# Mutating a nanobody against translation initiation factor 1A

The target is translation initiation factor 1A: MSSKKELEKEEQKKQEEIRRAKLPRKENLELFGVVLQLFGGDQIKVSCEDGIERMCRIPGKIKKRVWIRERDIVIVRLWDFQPIKADIIWRYTGVQAEHLKKKGFLNKLPL

The starting binder is a nanobody of 113 residues: QVQLQESGGGLVQAGGSLRLSCAASGNEKFLNLMGWYRQAPGKEREFVAAIYRDGDTYYADSVKGRFTISRDNAKNTVYLQMNSLKPEDTAVYYCASGGGLYWGQGTQVTVSS

Here is the predicted structure of the unmutated complex.
């Protein structure tokens, strides 16, 4: 009885987490990416869904909330004047990334 | 190294149509995502439409239903069919690849009332 309730709670958390998974908005210069390598100074190399590797920075607010690791799936926003650079604006959890992969959203990434 | 060459701009009456072309050459790594941007006098450059090599398309809200982006991967050429043109569509239209890493020279589209 309590084990079944614990399983139902856990499944409910996963579904809510999936509902929170935002998609990149192309009109805002947002792309999916996969983290390739972490460098010092909050610089992160990301392979983006348009086929381009970019040196990205992690804004301070995101840095305080999440740890970004190699192979994490992210959303980057390209800089208007230097679109070879981008900011990481979102990091997906493993549950969210698996959901996106199943739905075919990550097919342009080198996974 | 990518070179982009636009063509097809011109003067047209409101309600009319134009078809822009963008011929691309060079490193195909940078041609997976291609698109169109436009800039009117005194305004910032704005996104119009984009297309991936696999055919997925995206449009700005202001052009949805009126503009159609397409591509011919064998020719590395991207097209923008512009229908139901309005004076507010008047701008220089730029072809871009790689999210703006490479740009064409621009082609003027002028829509008269």

The site on the target combines nonpolar side chains (L29, L31, I52, L78, P83, I84) with charged ones, including R25, K26, E27, E49, D50, R54 and K108. At the start, the nanobody's CDR1 loop lies against target D50 and I52, CDR2 meets target K26, E49 and K108, and CDR3 reaches target I52, R54, P83 and I84. Numbering is sequential along each chain and follows no antibody convention.

All structures here are computed, and each mutation's effect is judged from the modelled interface rather than measured. Every candidate is made from, and compared with, the best design so far, called the parent sequence.

## L33->H and G100->L

Binder L33 in CDR1 rests on target D50, while G100 in CDR3 only grazes target P83. Together, the mutations are predicted to diminish binding. The candidate cannot be placed reliably on the target, so its contacts cannot show which change is responsible.

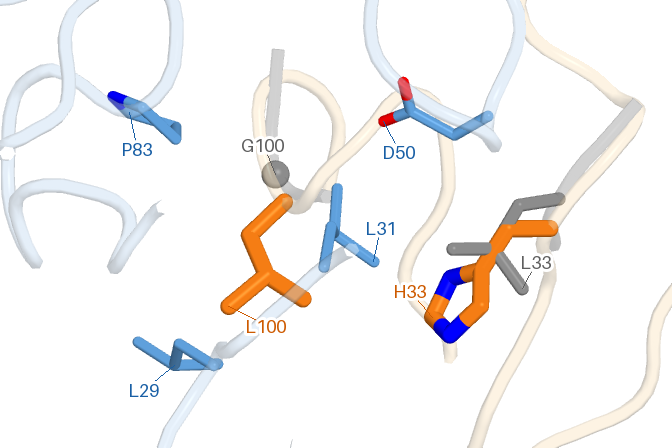
L33->H and G100->L are shown near target L29, L31, D50 and P83, with old side chains in gray, new ones in orange and target residues in blue. These views use one predicted model apiece and draw its polar contacts as dashes; the text follows the consensus of the predictions, so the two can differ.

## G99->F and G100->R

Both CDR3 glycines make only faint contact, G99 with target D50, L78 and P83, and G100 with target P83. Replacing them is predicted to boost binding greatly, and this candidate becomes the parent sequence.

Binder F99 nestles against target K26, L29, L31 and L78, and R100 lies along target L29 and P83. In the framework, F47 gains contact with target K26, and D61 forms a salt bridge with target R25, although it also nears the like charge of target E27. Binder Y37 leaves target L29, and G98 loses its backbone hydrogen bond to target R54. Covering nonpolar surface that glycine cannot reach probably outweighs these costs, though the mutations' separate shares are unknown.

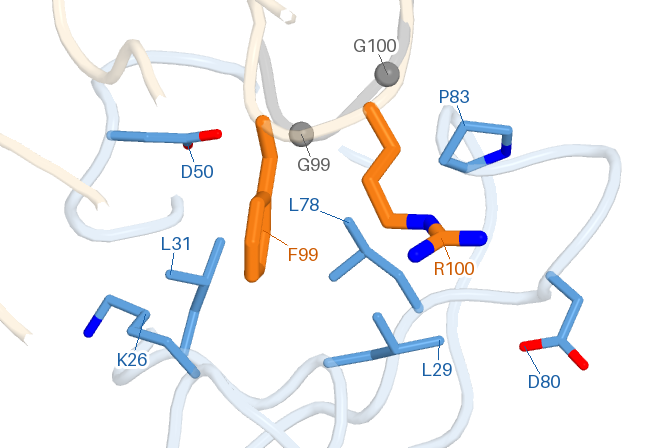
G99->F and G100->R are shown with target K26, L29, L31, L78 and P83.

## F99->Y and L101->Y

Binder F99 sits among target K26, L29, L31 and L78, and nearby L101 covers target P83 and I84. With tyrosine at both positions, predicted binding is sharply diminished. No dependable binding mode emerges. A hydroxyl among the target's leucines or extra bulk at binder position 101 could be the cause.

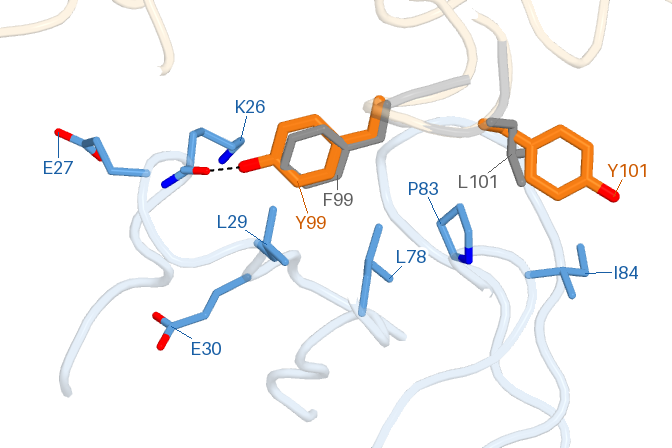
F99->Y and L101->Y appear beside target K26, L29, L78, P83 and I84.

## L101->V

This mutation shortens the CDR3 leucine that touches target P83 and I84. It is predicted to diminish binding greatly. Binder V101 still meets target P83 but no longer I84, and R100 slips off target P83. Binder Y52 also loses target D50, while Y58 gains a hydrogen bond to target E27. Valine is nonpolar too, so the likely problem is insufficient reach.

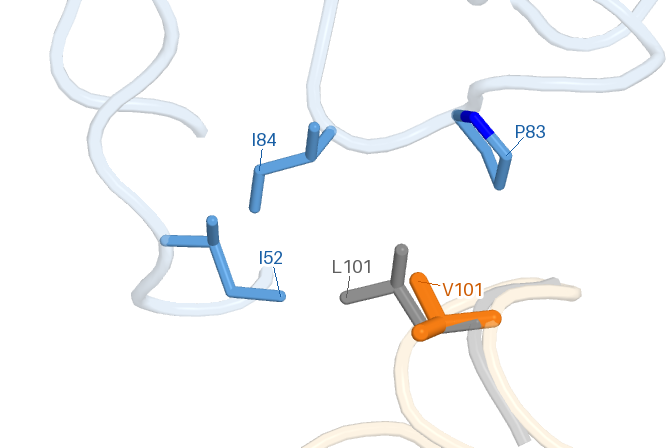
L101->V is shown with target I52, P83 and I84.

## F99->N

A small polar amide replaces the binder ring that contacts target K26, L29, L31 and L78. The prediction is for much diminished binding. N99 hydrogen bonds to target D50 and retains L78, but gives up the ring's other partners. Binder F47 loses target K26 and E27, and binder Y52 loses K26 as well. The new hydrogen bond apparently cannot pay for the missing nonpolar packing.

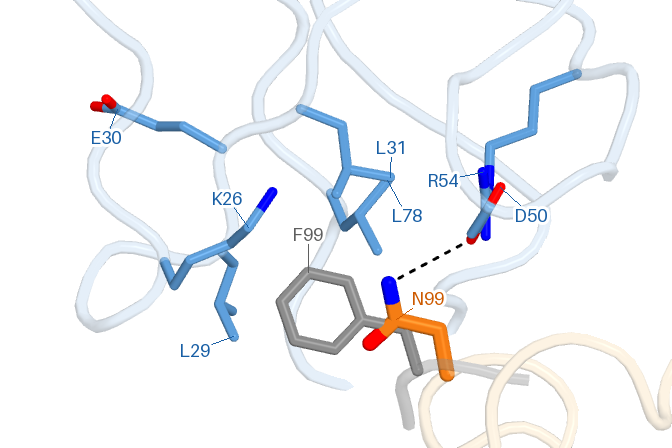
F99->N is drawn among target K26, L29, L31, D50 and L78.

## F99->W

Here binder F99, set against target K26 and the leucine cluster of L29, L31 and L78, becomes a larger aromatic residue. The change is predicted to diminish binding strongly. W99 touches the same partners, but binder Y52 loses target K26, and the salt bridge from binder D61 to target R25 disappears. The bigger ring may nudge other parts of the nanobody out of place.

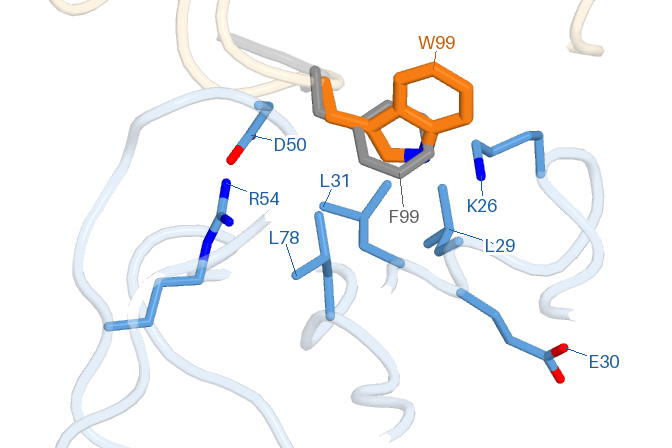
F99->W is shown against target K26, L29, L31 and L78.

## T57->A and F99->G

Binder T57 in CDR2 has no lasting contact with the target, whereas F99 covers target K26 and the leucine cluster. This pair greatly diminishes predicted binding. A57 stays out of contact, and G99 merely brushes target D50, R54, L78 and P83. Binder D61 moves away from target R25 and E27, and R100 from target P83. Removal of the ring is the likelier cause, although it is not tested alone.

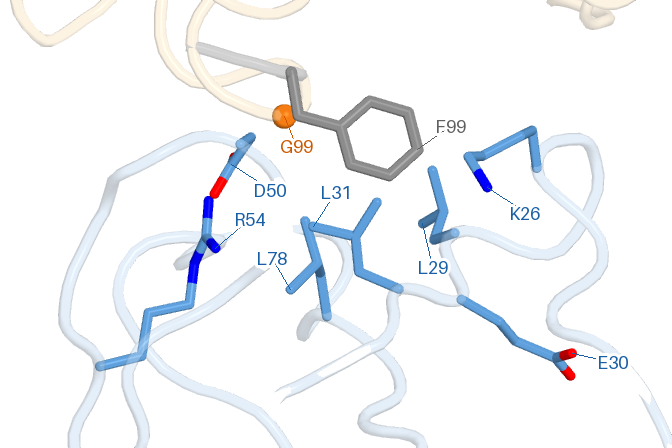
F99->G is shown with target K26, L29, L31 and L78.

## Y52->F and F99->G

Binder Y52 in CDR2 contacts target K26, E49, D50 and K108, with a hydrogen bond to E49. This candidate removes its hydroxyl and also takes the F99 ring off the target's leucine cluster. Binding is predicted to diminish steeply, and the nanobody's placement becomes uncertain. Since F99->G could account for that by itself, the hydroxyl's value remains unknown.

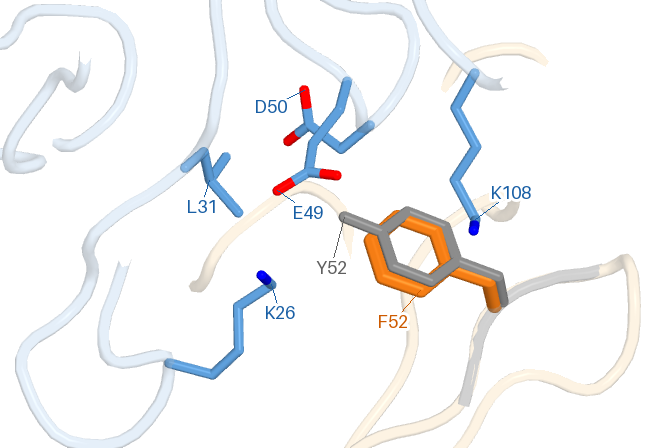
Y52->F appears with target K26, E49, D50 and K108.

## D56->Q

Binder D56 in CDR2 lies against target K108 and forms a salt bridge with it. Neutral glutamine is predicted to diminish binding by a wide margin. Q56 still hydrogen bonds to the target lysine, which suggests that a polar partner is not enough and that the negative charge matters.

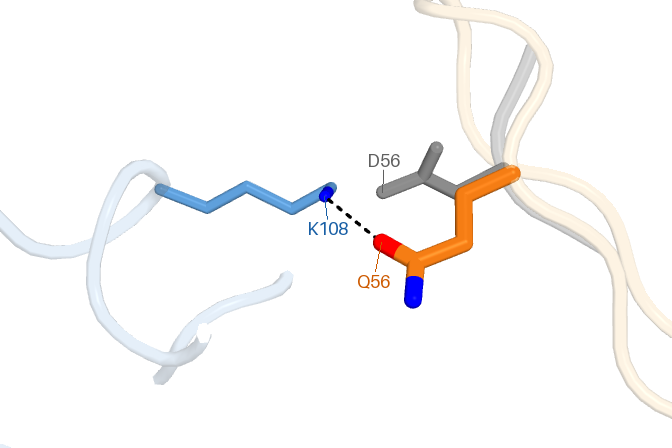
D56->Q is shown beside target K108.

## F30->L and Y59->E

Binder F30 in CDR1 leans on target I52, and Y59 in CDR2 skims target E27. Predicted binding is essentially unchanged, and the parent sequence is retained. L30 and E59 keep those respective contacts. Binder Y52 gains a hydrogen bond to target K26 but loses target D50, and Y58 gains packing and a hydrogen bond with target E27. Leucine seems to cover target I52 adequately, unless the mutations offset each other.

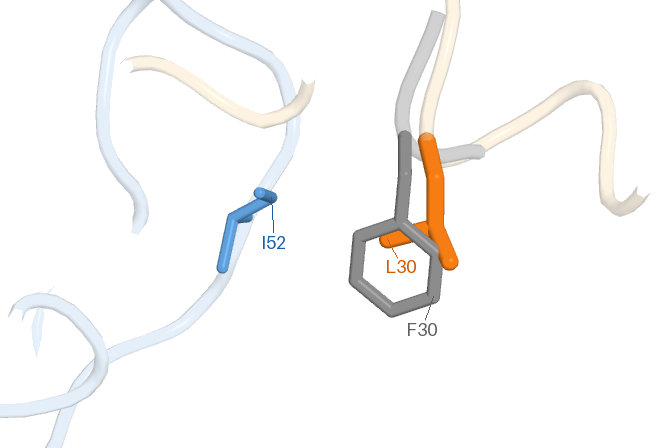
F30->L is shown next to target I52.

## Y58->P and G98->A

Binder Y58 in CDR2 rests on target K26, while G98 in CDR3 lightly touches target D50, I52 and R54. Mutating both is predicted to diminish binding severely. A98 packs against target I52, but P58 has no stable partner, and binder N32 and Y52 lose their hold on target D50. Proline may distort the backbone, or the added methyl may shift CDR3; this candidate cannot separate the possibilities.

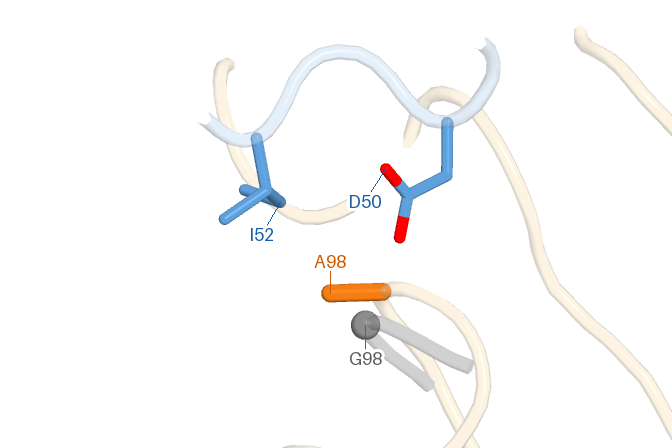
G98->A is drawn with target D50 and I52.

## D54->L and Y58->W

In CDR2, D54 forms a salt bridge with target K108, and Y58 contacts target K26. Greatly diminished binding is predicted for this candidate, which has no well-defined position on the target. Leucine cannot pair with the lysine's charge, and tryptophan may be too bulky, but either explanation is conjecture.

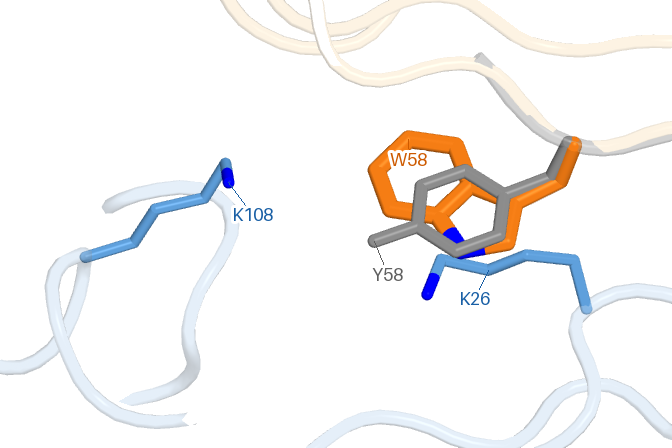
Y58->W is overlaid on the parent's pose near target K26 and K108.

## R100->Y

Binder R100 in CDR3 stretches along target L29 and P83. Tyrosine here is predicted to boost binding, and the candidate becomes the parent sequence, carrying F99 with it.

Y100 keeps the arginine's partners, adds target L78 and D80, and hydrogen bonds to the backbone of target L78 and W79. Binder Y52 also gains a hydrogen bond to target K26. Tyrosine probably suits this spot because its ring covers nonpolar surface while its hydroxyl can satisfy exposed backbone groups.

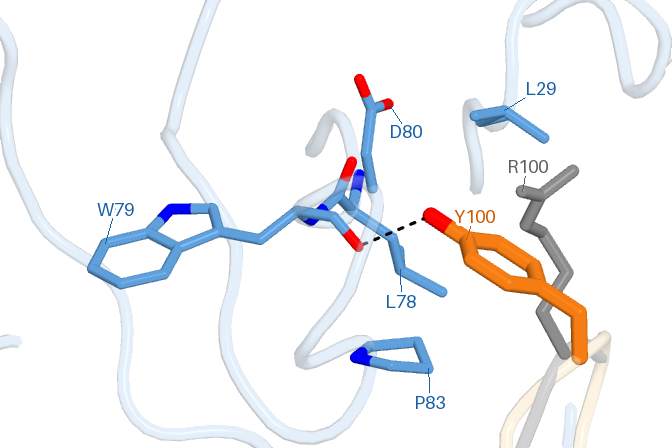
R100->Y is shown with target L29, L78, W79, D80 and P83.

## Y52->E and G98->V

Binder Y52 now hydrogen bonds to target K26 and E49 and also touches D50 and K108. Binder G98 lies just within reach of target D50, I52 and R54. The two mutations are predicted to diminish binding substantially, and no trustworthy arrangement of the complex results. Glutamate might be repelled by target E49 and D50, and valine might crowd CDR3.

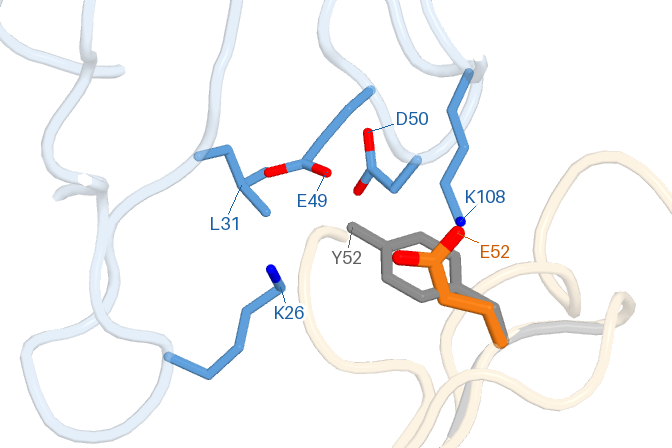
Y52->E is laid onto the parent's pose among target K26, E49, D50 and K108.

## Y52->R

This time binder Y52 changes alone, in its niche between target K26, E49, D50 and K108. Arginine sharply diminishes predicted binding. The modelled complex is too uncertain to supply contacts, but the loss can be assigned to this position. A niche with both positive and negative charges may suit a neutral, hydrogen-bonding ring better than a flexible charged chain.

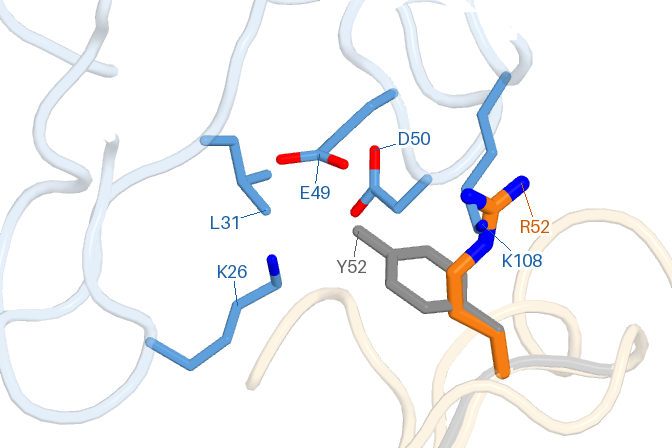
Y52->R is superimposed on the parent's pose with target K26, E49, D50 and K108.

## N32->F and F99->G

Binder N32 in CDR1 touches target D50 and hydrogen bonds to its backbone, while F99 occupies the target's leucine cluster. The combination is predicted to diminish binding heavily, and it leaves the nanobody's orientation unresolved. Phenylalanine cannot make asparagine's side-chain hydrogen bonds, but the simultaneous loss of the F99 ring obscures any cost of that.

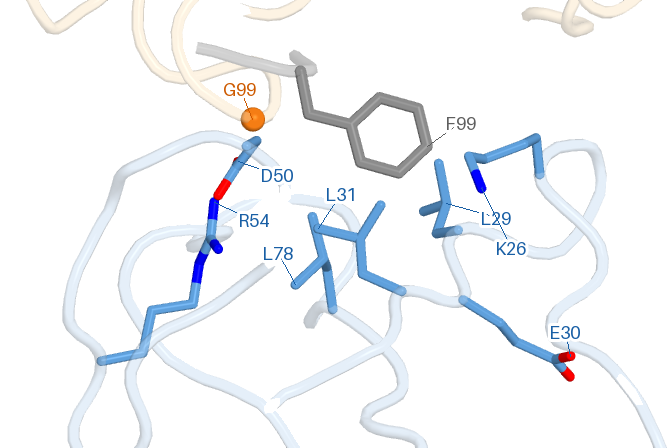
F99->G appears among target K26, L29, L31 and L78.

## Y59->F and L101->I

Binder Y59 has only glancing contact with target E27, and L101 lies on target P83 and I84. These mutations leave predicted binding about level, so neither is carried forward. F59 makes no persistent contact, while I101 keeps both of leucine's partners. Isoleucine appears to supply the reach that valine lacks.

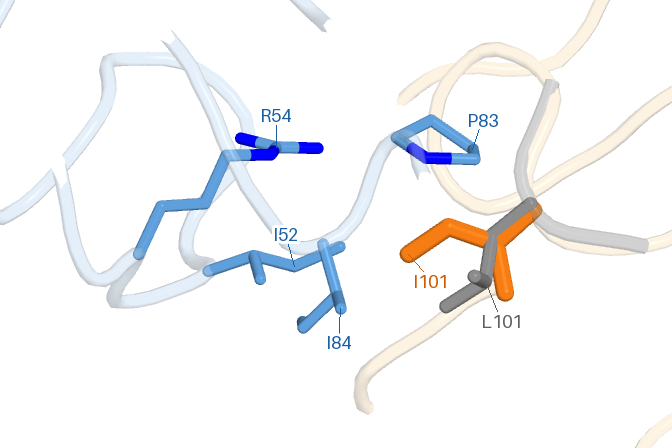
L101->I is shown with target I52, R54, P83 and I84.

## The design with G99->F and G100->Y

The best design overall differs from the start by G99->F and G100->Y, the latter reached by way of arginine. Together they are predicted to boost binding greatly, and the interface is modelled with confidence.

Its sequence is: QVQLQESGGGLVQAGGSLRLSCAASGNEKFLNLMGWYRQAPGKEREFVAAIYRDGDTYYADSVKGRFTISRDNAKNTVYLQMNSLKPEDTAVYYCASGFYLYWGQGTQVTVSS

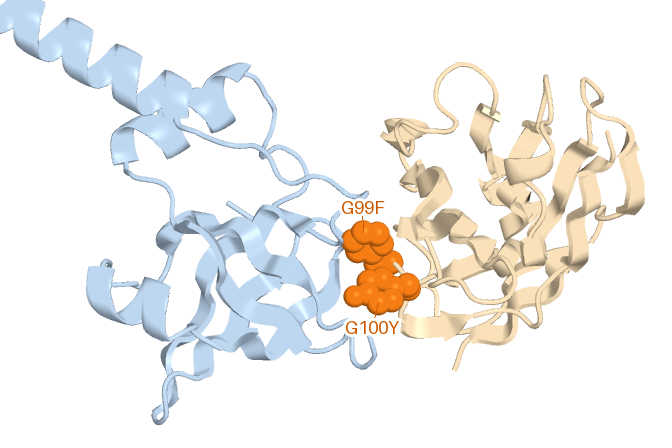
The whole final complex is shown with the target in pale blue, the binder in pale orange and the side chains that differ from the start as orange spheres.

## What the target wants from a binder

The predictions favor a CDR3 that closely fits the target's nonpolar surface. Binder position 99 does best with phenylalanine against target K26, L29, L31 and L78. Position 100 favors tyrosine, which combines packing with hydrogen bonds to the backbone of target L78 and W79. Position 101 calls for an aliphatic chain long enough to span target P83 and I84, either leucine or, apparently, isoleucine.

In CDR2, the predictions favor keeping Y52 amid the target's mixed charges and D56 opposite target K108. Binder N32, L33, D54, Y58 and G98 are sensible to retain, although the evidence comes only from paired mutations. Binder positions 30 and 59 seem more tolerant.

The changes to avoid in the binder are a small, polar or oversized residue at 99, a shorter chain at 101, a charged residue at 52 and loss of the negative charge at 56. Even conservative swaps such as F99->W and L101->V are predicted to be costly, so side chains should match this site in size as well as chemistry.